# Fitting a nanobody to a LuxR-type helix-turn-helix domain

A protein surface that mixes hydroxyls, amides, charges and exposed hydrocarbon poses an awkward chemical problem. A binder must cover the nonpolar parts while compensating each polar group it buries for the loss of water. Our target, an HTH luxR-type domain-containing protein from Hyphomicrobiales, presents such a site across its helices and connecting loops.

Target sequence: MADVQEVVLSERERQCLRWVEKGKSSWAIAVILGVSENTVNFHVKNAMRKLETTSRTQCVVKARRLGLLD

Starting nanobody: QVQLVETGGGLVQPGGSLRLSCTASGFTSRIFMEDWVRQAPGKGLEWLSGIDVRSGSTYYADSVKGRFTISRDNAKNTLYLQMNSLQPDDTAVYFCAKGRRDSDDDEEDDLETIWGQGTQVTVSS

All structures and binding changes here come from computation, not measurement. Numbering runs sequentially along each chain, without an antibody numbering scheme. Each step makes replacements in the parent sequence, the best design so far, and is judged against it.

At the start, the nanobody's framework residues V37, L45 and W47 gather around target V61, while its W115 rests against target T57. Its variable loops, CDR1 to CDR3, meet the target stretch from T54 to T57.

## Step 1: D35→K + Y59→R + E107→R

Once these replacements are in place, the binder is predicted to hold the target far more loosely. In the parent sequence, D35 of CDR1 hydrogen-bonds to target S55 and touches T57, Y59 of CDR2 lies against target T54, and E107 of CDR3 has no lasting partner. The variant cannot be placed reliably. Added positive charge may suit this lysine- and arginine-bearing site poorly, but no single replacement can be blamed.

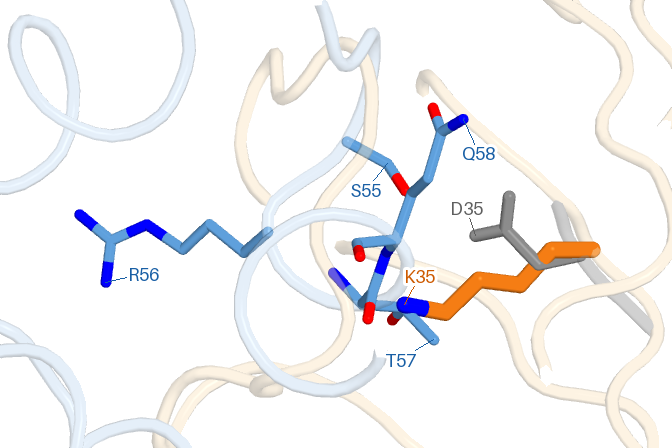
D35→K overlaid on the earlier pose, with the old side chain gray, the new one orange, and target S55, R56, T57 and Q58 blue. Each close-up shows one of several predicted models, with close polar atoms joined by dashes; the discussion ignores those that don't recur across predictions.

## Step 2: M33→H + D35→Y + L111→V

If the binder takes on this set, its engagement is expected to be severely impaired. M33 of CDR1 originally leans on target S55, while L111 of CDR3 only grazes the target. No dependable pose emerges, though rings at both 33 and 35 could plausibly crowd that serine.

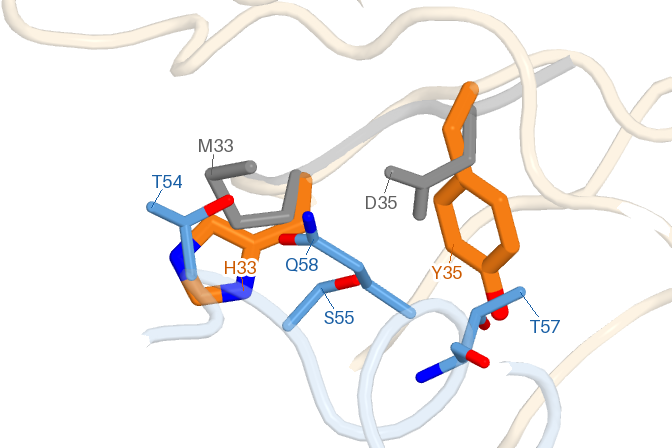
D35→Y + M33→H overlaid on the earlier pose, beside target T54, S55, T57 and Q58.

## Step 3: Y59→I + D110→N + T113→M

For this combination, the model expects binding to fall. In the parent sequence's CDR3, D110 lies against target R56 and shares a backbone hydrogen bond with it, while T113 brushes target R56 and T57. The new contacts are uncertain. Losing the aromatic ring beside target T54 or the acid near R56 could each contribute.

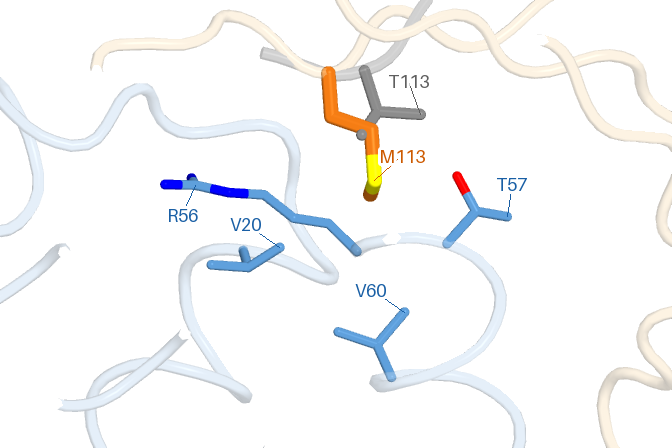
T113→M with target V20, R56, T57 and V60.

## Step 4: Y59→L + E108→V + D110→A

In predicted binding, these replacements make the binder inferior to the parent sequence. E108 of CDR3 only skims target N41 beforehand, so it has little contact to lose. The variant has no trustworthy pose, but it again lacks the ring at 59 and the acid at 110.

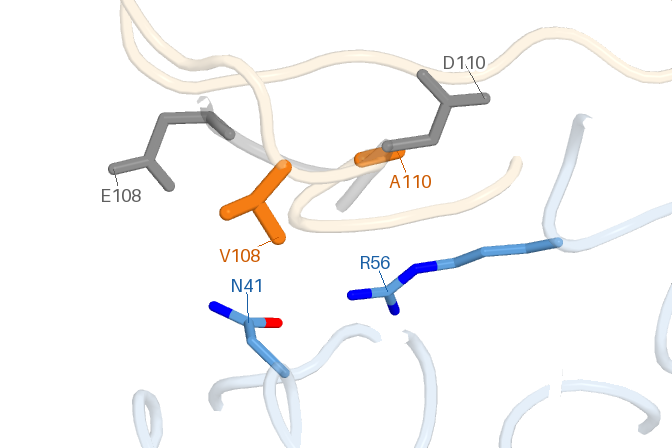
D110→A + E108→V with target N41 and R56.

## Step 5: D35→N

The D35→N variant's computed affinity is far lower than that of the parent sequence. Asparagine nearly matches aspartate in size, but it is neutral and trades an accepting oxygen for a donating NH₂. Although the new geometry is unresolved, this suggests that the interaction with target S55 depends on the carboxylate.

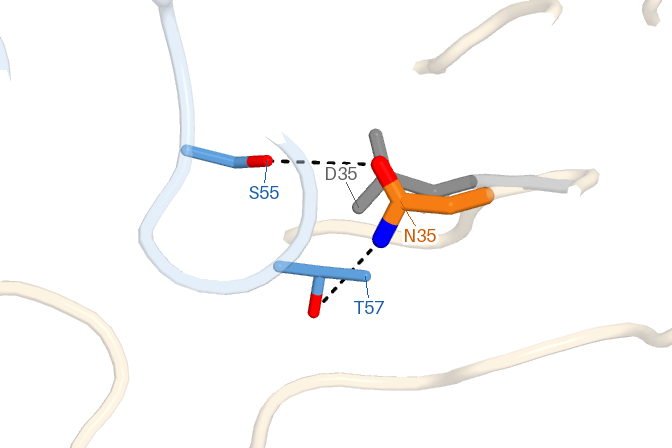
D35→N with target S55 and T57.

## Step 6: A97→H

With A97→H in place, the binder is predicted to bind far more loosely. A97, at the base of CDR3, sets its methyl group against target T57. The histidine variant finds no convincing pose, perhaps because there is no room for a ring.

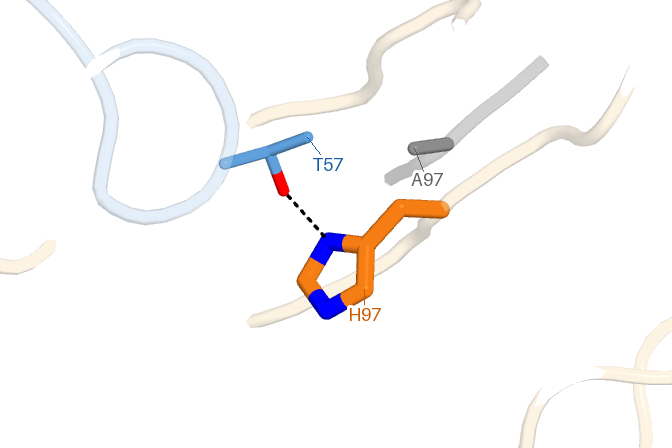
A97→H beside target T57.

## Step 7: D35→N + E108→D + L111→V

If the binder takes on these replacements, its modelled engagement is greatly impaired. Both CDR3 changes shorten side chains that had only glancing contacts, and the resulting pose is uncertain. D35→N, which alters the partner of target S55, is damaging alone and could explain the loss.

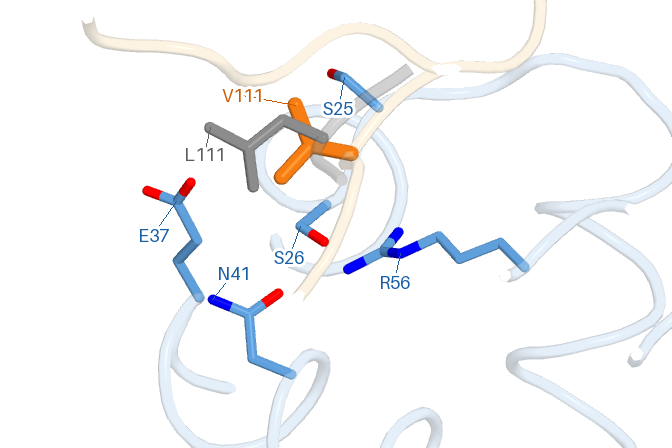
L111→V with target S25, S26, E37, N41 and R56.

## Step 8: E107→K

For E107→K, the model expects binding to hold about level. Neither side chain keeps a steady contact with the target, which probably explains why this CDR3 position tolerates charge reversal. The replacement is not kept.

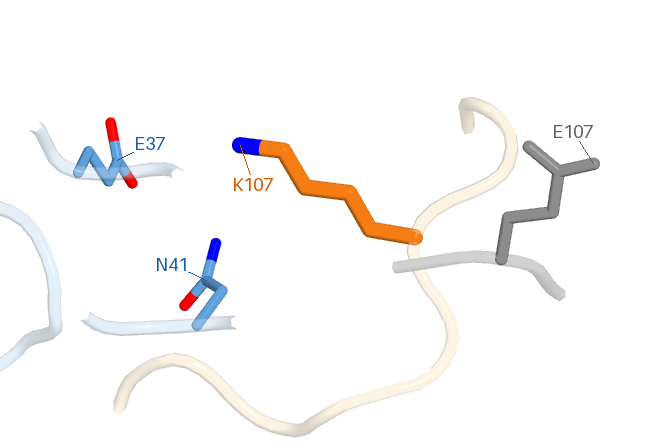
E107→K with target E37 and N41.

## Step 9: D35→S

In predicted binding, D35→S leaves the binder far inferior to the parent sequence. No reliable pose is available, but serine is neutral and may be too short to reach target S55. As with asparagine, polarity alone appears insufficient.

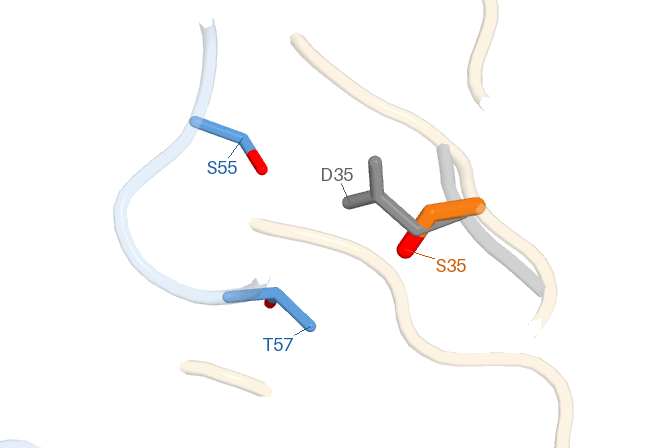
D35→S overlaid on the earlier pose, beside target S55 and T57.

## Step 10: M33→H + D35→S + D110→Y

Compared with the parent sequence, this variant has a far lower computed affinity. It alters the binder's partners for target S55, R56 and T57 together, and cannot be positioned with confidence. Since D35→S is costly by itself, we learn little about the other two. The parent sequence is still the starting nanobody.

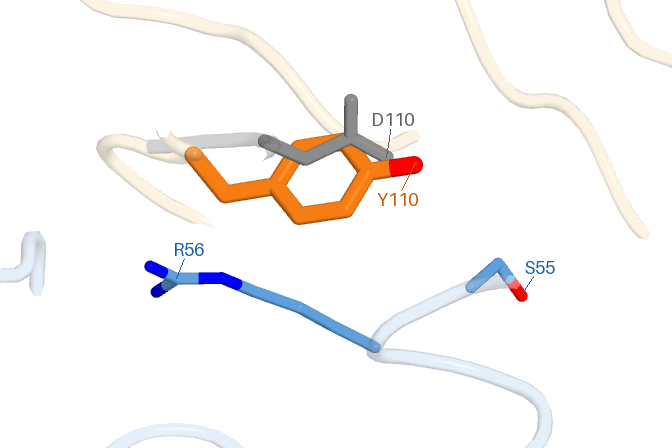
D110→Y with target S55 and R56.

## Step 11: R101→G + D110→G

Once both CDR3 glycines are in place, the binder is predicted to bind far more tightly, and this becomes the parent sequence. Position 101 has no stable partner before or after. Position 110 leaves target R56 and instead makes backbone hydrogen bonds to the target's S26 main chain and to N41.

Elsewhere, binder D109 meets target N41 and binder T113 pairs backbones with target G23, while binder A97 loses touch with T57. Glycine allows backbone angles that other residues resist, so the loop may be settling into a better shape. Either replacement, or both, could be responsible.

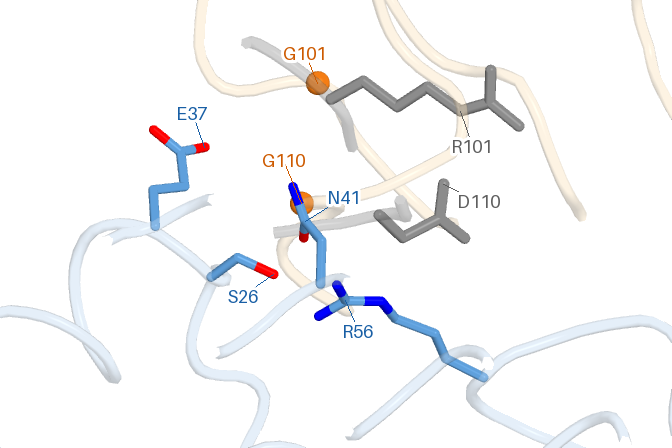
D110→G + R101→G, with the old binder overlaid on the new pose, near target S26, E37, N41 and R56.

## Step 12: G110→Y

If the binder takes on G110→Y, its engagement is expected to be impaired. Tyrosine rests against target R56 but gives up glycine's bonds to S26 and N41. Binder E108 gains a backbone hydrogen bond to N41, yet binder D109 loses both that residue and its salt bridge to target K45. The bulky ring seems to displace the loop, and glycine stays.

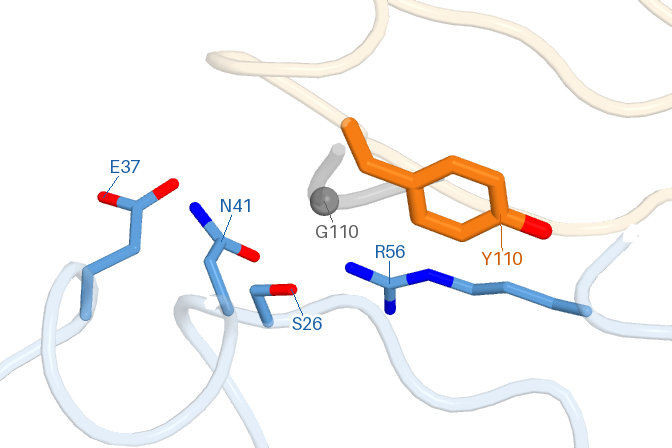
G110→Y with target S26, E37, N41 and R56.

## Step 13: Y59→F + G110→L

For this pair, the model expects binding to fall, so neither is kept. F59 still covers target T54. L110 contacts target R56 and makes backbone hydrogen bonds with it and S26, but the bond to N41 disappears, as does binder T113's pairing with target G23. A new salt bridge from binder E108 to target K45 apparently cannot compensate. Bulk at 110 is a plausible cause, though it is not isolated here.

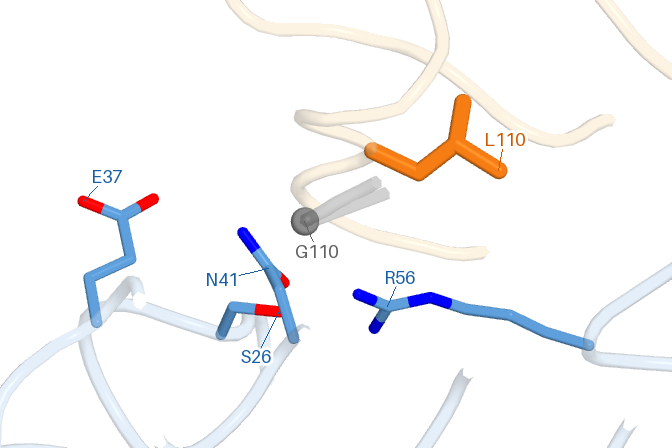
G110→L with target S26, E37, N41 and R56.

## Step 14: L111→Y

In modelled binding, L111→Y makes the binder superior to the parent sequence, and it is carried forward. Where leucine only brushed the target, tyrosine lies against R56 and pairs its backbone with that of target S26. An aromatic face suits arginine's long chain and flat, charged tip, which may explain the gain.

Other contacts shift too. Binder E108 takes over target N41 from D109, and binder A97 regains T57, while the links to target K45 and G23 lapse.

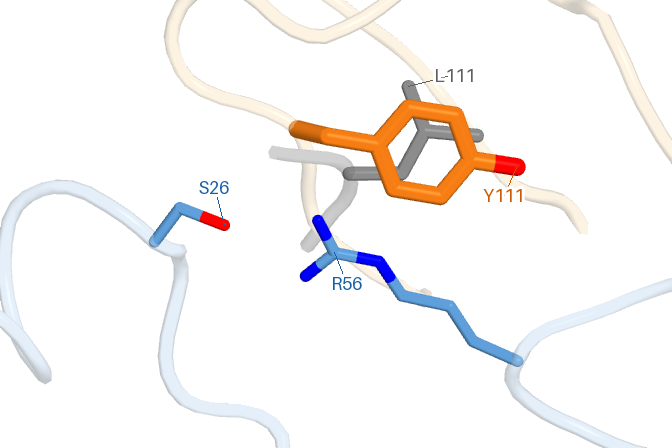
L111→Y with target S26 and R56.

## Step 15: Y59→W + A97→K + Y111→L

This variant's predicted affinity is far lower than that of the parent sequence, which stands. It removes the tyrosine from target R56 and puts a long, charged side chain where alanine met T57, echoing A97→H. With no credible pose, the effect of tryptophan beside target T54 cannot be separated out.

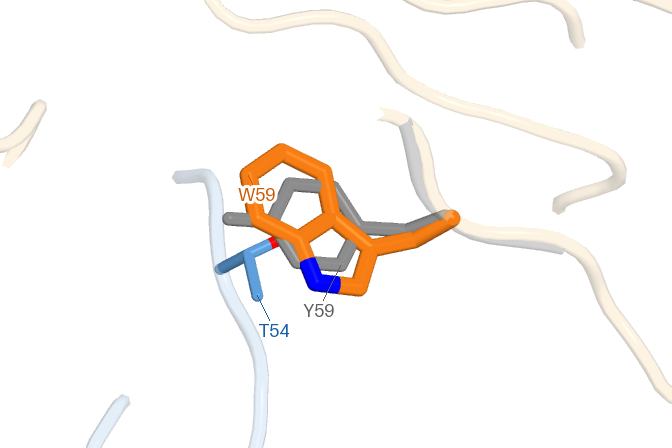
Y59→W overlaid on the earlier pose, beside target T54.

## Step 16: Y59→W + D102→L + G110→D

With these replacements in place, the binder is predicted to bind more tightly, and all three are kept. W59 maintains the contact with target T54. In CDR3, D102 scarcely reached target W27, whereas L102 settles against S25.

D110 trades glycine's backbone bond to target E37 for hydrogen bonds to S26 and the main chain of S26 and W27, plus a salt bridge with R56. These target residues S26 and W27 begin a helix, where free backbone NH groups typically welcome a carboxylate, perhaps offsetting repulsion from nearby E37. Binder D109 also recovers its salt bridge with target K45, while binder A97 and E108 lose their contacts.

Aspartate thus does a different job at 110 than it did at the start, presumably because the loop around it has changed. The gain belongs to the set as a whole.

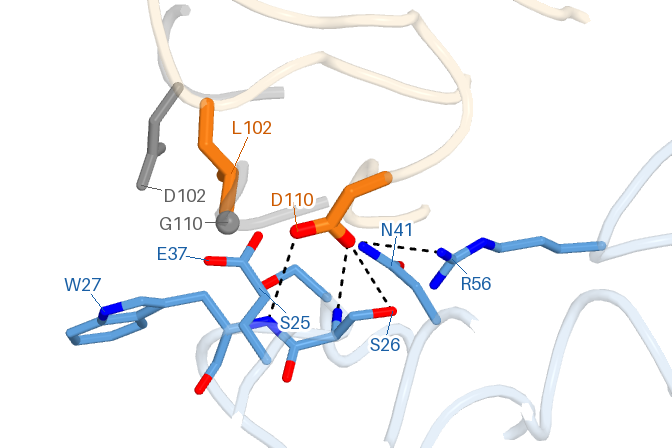
G110→D + D102→L, with the old binder overlaid on the new pose, near target S25, S26, W27, E37 and R56.

## The resulting design: Y59→W + R101→G + D102→L + L111→Y

The step 16 variant is the best overall, with a confidently modelled interface and far better predicted binding than the start.

Final sequence: QVQLVETGGGLVQPGGSLRLSCTASGFTSRIFMEDWVRQAPGKGLEWLSGIDVRSGSTWYADSVKGRFTISRDNAKNTLYLQMNSLQPDDTAVYFCAKGRGLSDDDEEDDYETIWGQGTQVTVSS

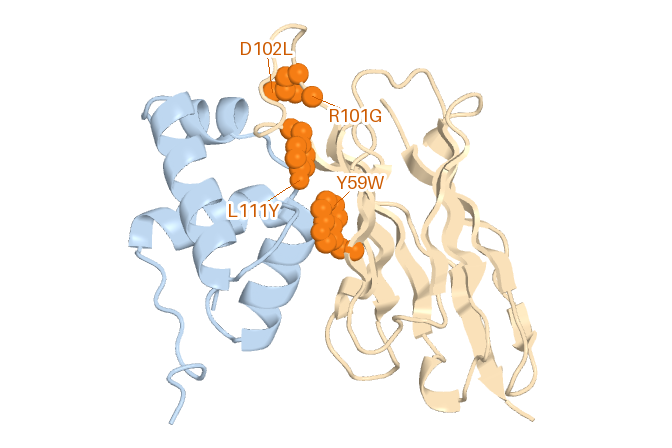
The whole final complex, with the target pale blue, the binder pale orange, and side chains that differ from the start as orange spheres.

## What this target wants from a binder

The predictions favor aspartate at binder position 35, facing target S55, where even asparagine or serine is very costly. They favor a small residue at 97, although its contact with target T57 comes and goes. The binder's hydrophobic M33, V37, L45, W47 and W115 cover target S55, T57 and V61, and an aromatic at 59 covers T54, but none of these positions is tested alone.

In CDR3, the favored combination is glycine at 101, leucine at 102 against target S25, aspartate at 109 for target K45, and tyrosine at 111 against target R56. Position 110 can engage target S26 as glycine or, in a suitable loop, as aspartate. Position 107 appears indifferent to the sign of its charge.

The predictions argue against removing the carboxylate at 35, enlarging 97, or placing a bulky hydrophobic side chain at 110.